Client: The target is the Mor transcription activator domain protein from Nitrosomonas.

Target sequence: MTHEIDQSLLPGILLEISELIGIKATLKLVAKYGGVRLYVPKTLRPDHDLVEIIGRESAEYMTDRFGGEVLEIPKATLANTALRNISIRQEYSFLSQRQLALKYQTTERHIRRILSGCDQNDNQMDLF

Starting nanobody, with each chain numbered sequentially: EVQLVESGGGLVQAGGSLRLSCVASGIINDDHLLAWYRQPPGNERDWVATIFYTYTVYADSVKGRFTVSRDNAKNTLYLQMNSLEPEDTATYYCWDQTRDIWGQGTLVTVSS

Co-folded model of the target and the binder:
Amino acid sequence: MTHEIDQSLLPGILLEISELIGIKATLKLVAKYGGVRLYVPKTLRPDHDLVEIIGRESAEYMTDRFGGEVLEIPKATLANTALRNISIRQEYSFLSQRQLALKYQTTERHIRRILSGCDQNDNQMDLF
Amino acid sequence: EVQLVESGGGLVQAGGSLRLSCVASGIINDDHLLAWYRQPPGNERDWVATIFYTYTVYADSVKGRFTVSRDNAKNTLYLQMNSLEPEDTATYYCWDQTRDIWGQGTLVTVSS
Repeated sequence: MTHEIDQSLLPGILLEISELIGIKATLKLVAKYGGVRLYVPKTLRPDHDLVEIIGRESAEYMTDRFGGEVLEIPKATLANTALRNISIRQEYSFLSQRQLALKYQTTERHIRRILSGCDQNDNQMDLF
Repeated sequence: EVQLVESGGGLVQAGGSLRLSCVASGIINDDHLLAWYRQPPGNERDWVATIFYTYTVYADSVKGRFTVSRDNAKNTLYLQMNSLEPEDTATYYCWDQTRDIWGQGTLVTVSS
């Protein structure tokens, strides 16, 4: 029995990962493991590939949260919007909504949507 | 259909520098996840660097020596490689990970 994976759940794992290890380490995971299932060990050996890719500190955070789990790392084609929104949320710590809109070439309204976590129905937007 | 073409490879002595270019035939922009990979002779393709918006990330083996950058007006991705070592010998590929398209590669040979 093959179940179609809910693509809305794949970006959620990247958000959770980025909250643990930051956007830069998350980009390294997507670069190396995008589209691949990643086993996170319960006990982290210093020579584990995860340590090499994201560094010891980040790998320890992953082990603490996900130890013993298999994570499905999204492909970049599915992850692109989530990664952009993650970077926006992290930069909100030091950039205004206006500055973010200018930097990411979008509107303040769209920035507010991303920061609130509210998903919009794309079909509703066609009315105006 | 977008094509990526790498250039700038060649033979260089250890300690030297090269700058690789990857020109896209179509538009690239900041929300494309763009990367450099390399394939050493007889080995698998290995990640080198990624650029996404203002973020740049590097494999530990090249950190501090290589710099990835892009010029969106020219649809070009760059890799500046300094302090080259013989183990940097490889075919270097650019990858638009968002479109899932690869260039054909450019050979870099570092001699001692």

Consultant: All structures and binding effects here are computed estimates, untested by experiment.

Client: Which binds more strongly, L33M/Y55H/Q97L or the starting design?

Consultant: The variant is predicted to be stronger and becomes the running best. Met33 lies against target Leu27, Val30 and Ala31, whereas leucine met Ala76 and Leu83. His55 hydrogen-bonds to target Ser87, replacing tyrosine's bond to Glu91. Leu97 trades a hydrogen bond to the target's Val30 backbone for nonpolar contact with Ala31, and binder Asp100 gains a salt bridge to target Lys75. This design alone cannot apportion the credit.

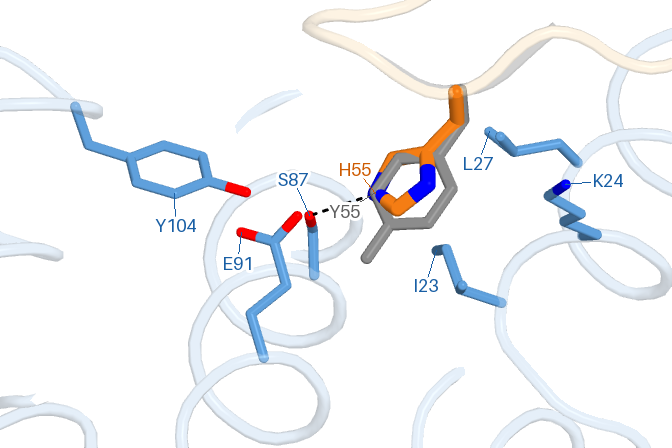
Y55H, with the old side chain gray, the new one orange, and target residues including Ser87 and Glu91 blue. In every panel, a dashed line is a polar contact in that particular model; the description keeps to bonds found in a majority of the models.

Client: What does Y53N/Y58F/L97D do to target engagement?

Consultant: Predicted engagement is far weaker, with no reliable pose. Losing Tyr53's ring against target Arg84 and Tyr104 could hurt, as could a charge beside target Ala31, but the causes cannot be separated.

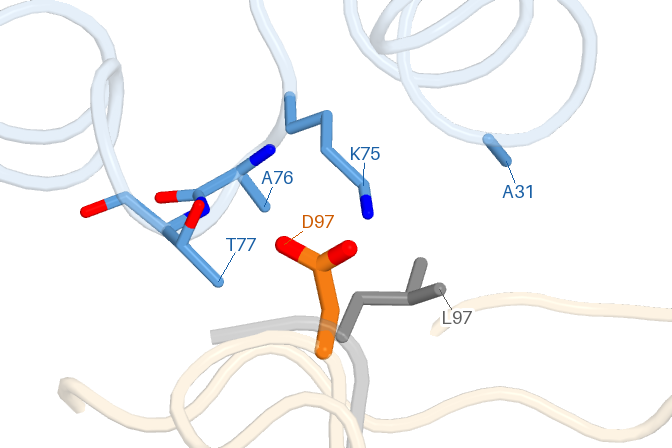
L97D laid onto the earlier design's pose, near target Ala31, Lys75, Ala76 and Thr77.

Client: Which way does binding move with T56P?

Consultant: Sharply downward in the prediction. Thr56 only grazes target Lys24, yet the variant cannot be placed with confidence. Proline restricts the backbone and may distort CDR2, which carries several contact residues.

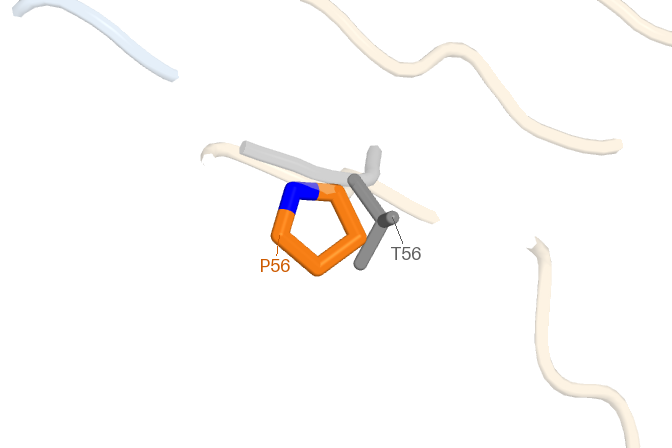
T56P, with no target residue close enough to be drawn.

Client: How does D30N rank against the running best?

Consultant: They look about equivalent as modelled, so Asp30 stays. It has no steady target contact, and asparagine merely brushes target Lys103. Binder Phe52 loses contact with target Asn80 at no evident cost.

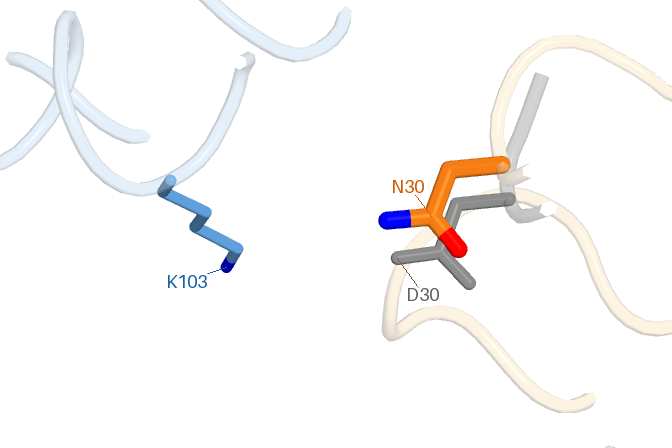
D30N beside target Lys103.

Client: What should I expect from H55Y?

Consultant: Weaker predicted engagement. Both rings rest against target Ile23 and Leu27, but tyrosine hydrogen-bonds to Glu91 instead of Ser87. This reversion isolates His55 as useful, perhaps because its smaller ring fits better beside Ser87.

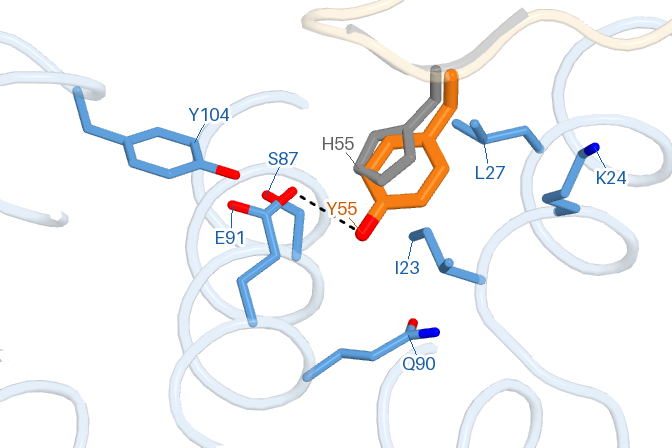
H55Y among target Ile23, Leu27, Ser87 and Glu91.

Client: In which direction does Y53W/V57F/Y58R take binding?

Consultant: Steeply downward, by the prediction, and no dependable pose emerges. Larger rings might crowd target Arg84 and Tyr104, where Tyr53 sits, or Lys24 and Lys28, where Val57 sits. Arg58 might also repel target Lys28. None can be blamed individually.

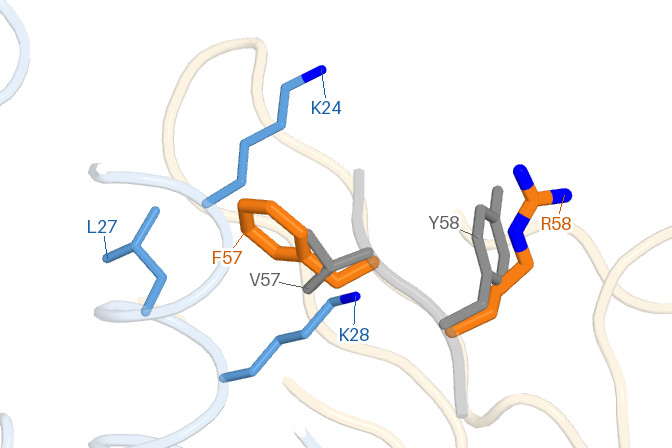
V57F/Y58R near target Lys24, Leu27 and Lys28.

Client: Which is stronger, D31L or the running best?

Consultant: The running best, by a wide computed margin. Asp31 in CDR1 hydrogen-bonds to target Asn80, while leucine finds no lasting contact. Binder Met33 also loses target Leu27 and Val30, suggesting that the disturbance spreads along the loop.

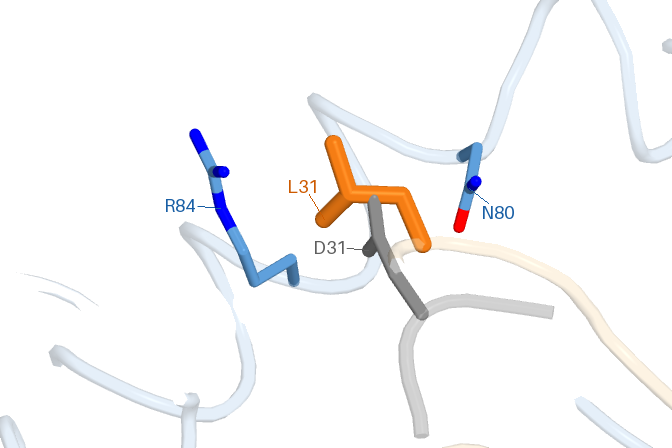
D31L near target Asn80 and Arg84.

Client: What is the consequence of D100E?

Consultant: Engagement is expected to be much weaker. Glutamate keeps the CDR3 salt bridge to target Lys75 and adds a hydrogen bond to Thr77, while binder Thr98 loses its packing against target Asn80. These contacts do not readily explain so large a drop.

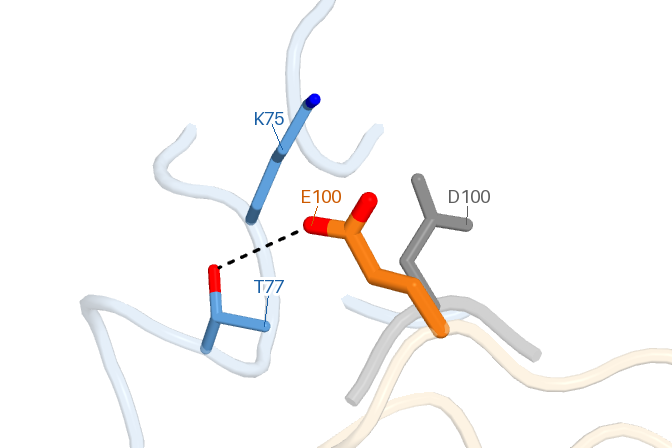
D100E beside target Lys75 and Thr77.

Client: Does binding rise or fall with D31Y/V57A/L97I?

Consultant: It is predicted to fall a long way, leaving the pose uncertain. The original residues meet target Asn80, Lys24 and Lys28, and Ala31, so added bulk at binder position 31, lost bulk at 57 or altered branching at 97 could each contribute.

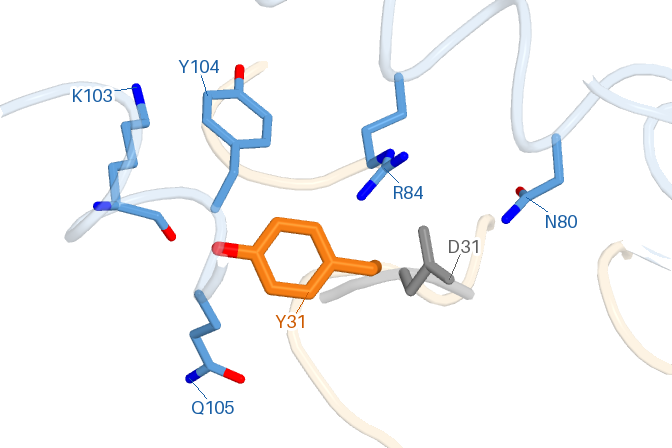
D31Y laid onto the earlier design's pose, near target Asn80, Arg84 and Tyr104.

Client: How does D100W compare with the running best?

Consultant: The running best is modelled as far stronger, and the variant has no trustworthy placement. Bulky, neutral tryptophan cannot replace aspartate's salt bridge to target Lys75, which may be part of the reason.

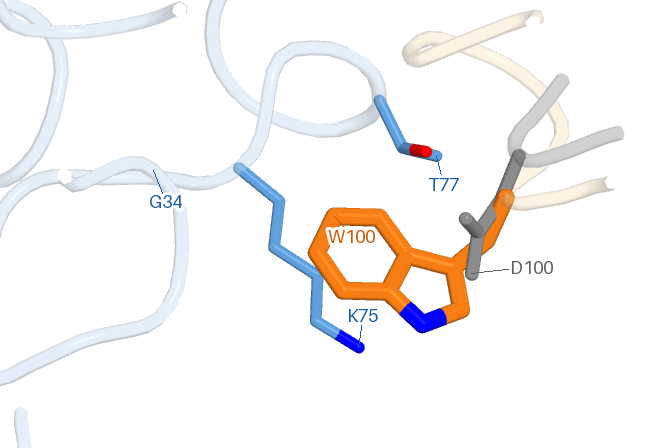
D100W near target Gly34, Lys75 and Thr77.

Client: What happens to engagement with T54S?

Consultant: It is predicted to strengthen, making this the running best. Thr54 in CDR2 hydrogen-bonds to target Lys103; serine keeps that bond and also reaches Glu91. Dropping the methyl group probably lets the hydroxyl sit better between these charged residues.

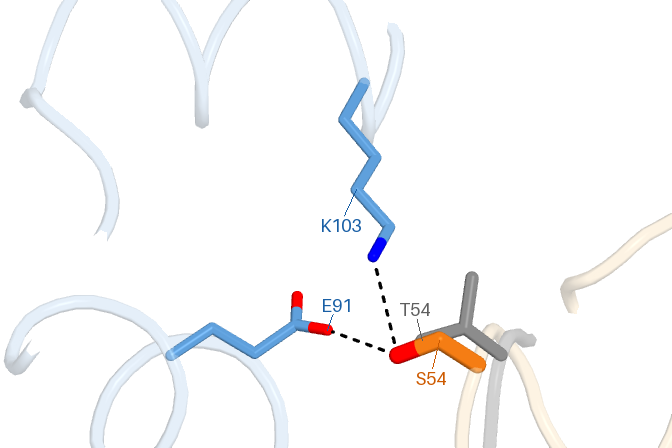
T54S beside target Glu91 and Lys103.

Client: Which way does Y53L/S54T/T98V shift binding?

Consultant: Far downward, as computed. Leu53 still meets target Arg84 and Tyr104, but Thr54 only skims Glu91 and Lys103, and Val98 lacks threonine's hydrogen bond to target Asn80. Binder Asp31 also exchanges its Asn80 bond for a salt bridge to target Arg84. Lost hydrogen bonds are a plausible cause, though no substitution is isolated.

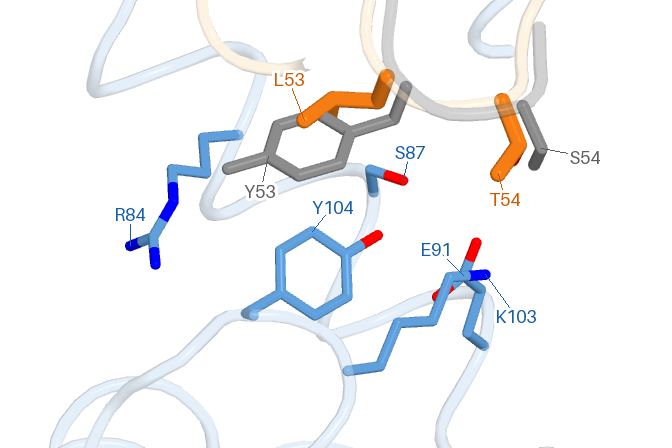
Y53L/S54T near target Arg84, Glu91, Lys103 and Tyr104.

Client: Where does D31S rank against the running best?

Consultant: The variant is predicted to bind more strongly and is carried forward. Aspartate's hydrogen bond to target Asn80 gives way to one from the Ser31 backbone. That alone hardly explains the gain, but given leucine's result, a small polar residue seems to suit this spot.

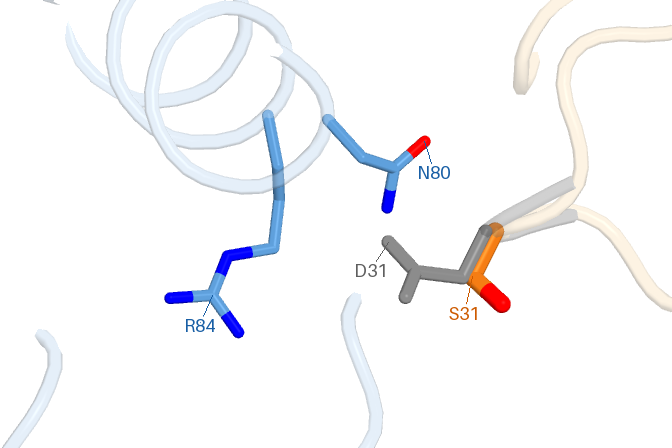
D31S near target Asn80 and Arg84.

Client: How would D100Q affect engagement?

Consultant: The prediction is much weaker engagement. Glutamine rests against target Thr77 and loses the Lys75 salt bridge, while binder Met33 loses target Val30 and Ala31. Since glutamate also fares poorly, both charge and short reach appear to matter.

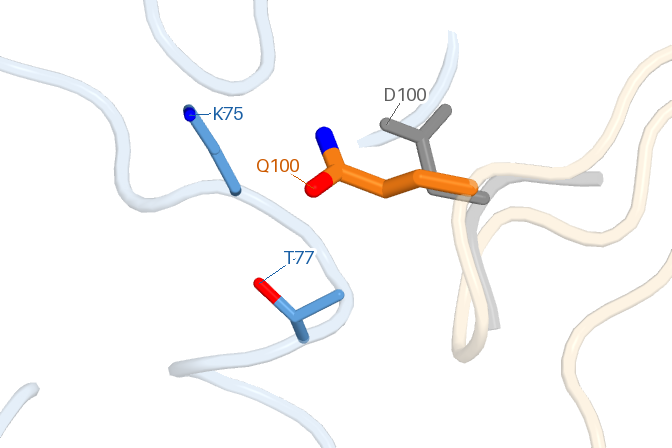
D100Q beside target Lys75 and Thr77.

Client: What is the direction of any change with S54L?

Consultant: Modelled binding drops steeply. Leucine touches target Lys103 but cannot make serine's hydrogen bonds to it and Glu91. This charged patch apparently prefers a small hydroxyl-bearing side chain.

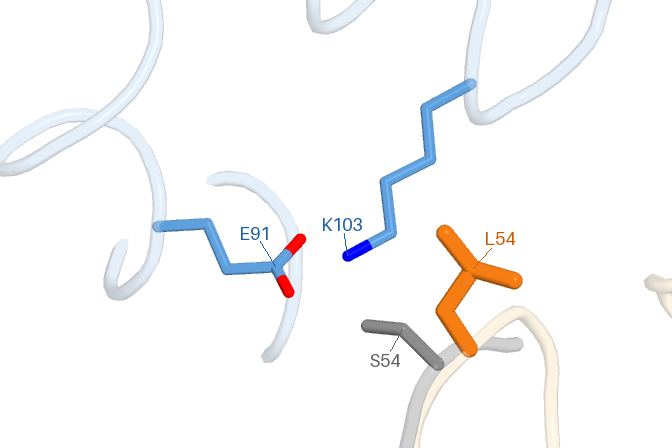
S54L beside target Glu91 and Lys103.

Client: Between L97K and the running best, which binds more strongly?

Consultant: The running best is predicted to be far ahead, and the variant's pose is unresolved. Leu97 in CDR3 covers target Ala31 and forms a backbone-to-backbone hydrogen bond with Thr77. Lysine probably brings charge into a place better suited to hydrocarbon.

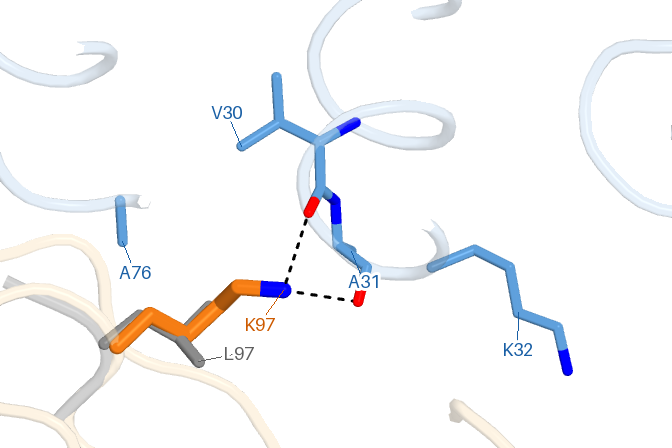
L97K near target Val30, Ala31, Lys32 and Ala76.

Client: What follows for engagement from F52Q?

Consultant: A large predicted loss, with no convincing pose. Phe52 in CDR2 nestles against target Leu27, Leu83 and Arg84. Flexible, polar glutamine is probably a poor replacement for a broad ring on that largely nonpolar surface.

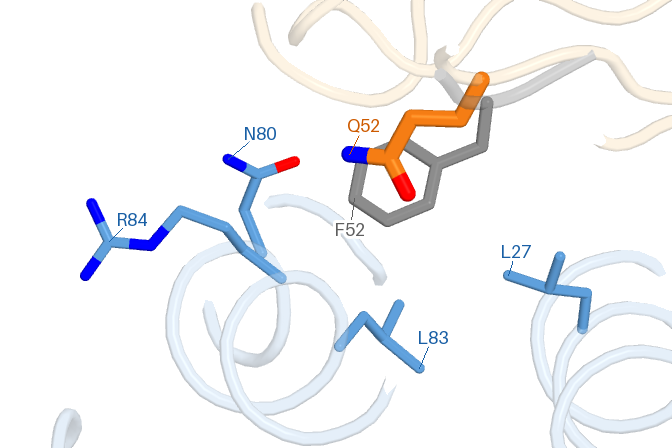
F52Q laid onto the earlier design's pose, near target Leu27, Leu83 and Arg84.

Client: Does T98L move binding up or down?

Consultant: Far down, according to the prediction. Leucine still touches target Asn80 but loses threonine's hydrogen bond. Binder Met33 and Leu97 both lose target Ala31, so the missing hydroxyl or extra bulk may unsettle the neighbouring interface.

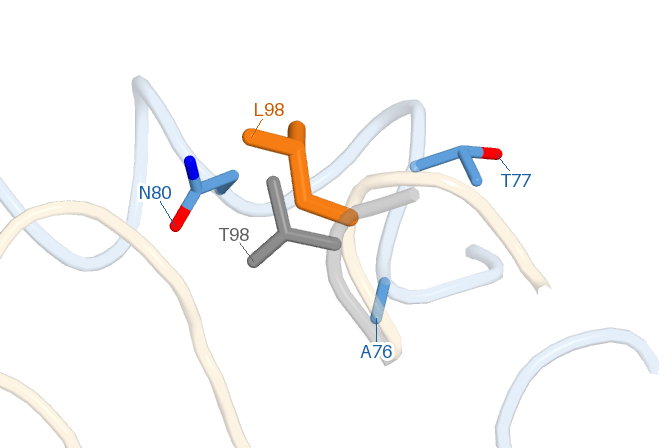
T98L near target Ala76, Thr77 and Asn80.

Client: Which design is best overall?

Consultant: The one carrying D31S/L33M/T54S/Y55H/Q97L. It is predicted to bind far better than the start, with a confidently modelled interface.

Its sequence: EVQLVESGGGLVQAGGSLRLSCVASGIINDSHMLAWYRQPPGNERDWVATIFYSHTVYADSVKGRFTVSRDNAKNTLYLQMNSLEPEDTATYYCWDLTRDIWGQGTLVTVSS

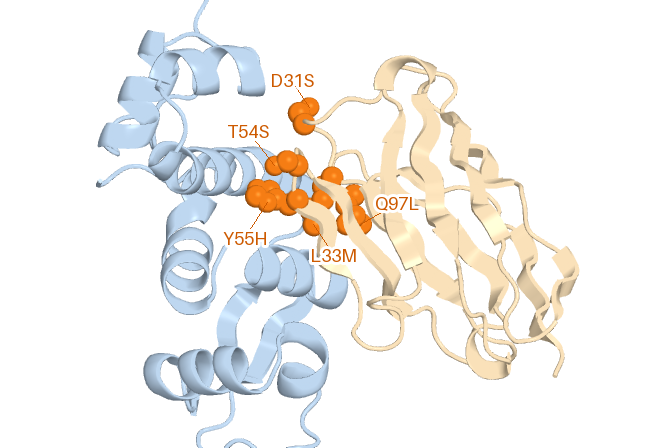
The final complex, with the target pale blue, the binder pale orange and side chains that differ from the start as orange spheres.

Client: What does this target want from a binder?

Consultant: The predictions favor nonpolar cover for target Leu27, Val30, Ala31 and Leu83, supplied by binder Met33, Phe52 and Leu97. Around that, they favor compact polar residues: Ser31 and Thr98 at target Asn80, Ser54 at target Glu91 and Lys103, His55 at target Ser87, and specifically Asp100 at target Lys75.

Binder Tyr53 and Val57 add contacts, but change only alongside other substitutions, so their needs are less certain. Framework Tyr37, Asp46 and Trp47 meet the target helix bearing Lys28, Ala31 and Lys32, and are never varied.

In the binder, the predictions argue against proline at 56, charge at 97, glutamine at 52, and bulkier side chains at 31, 54, 55, 98 or 100.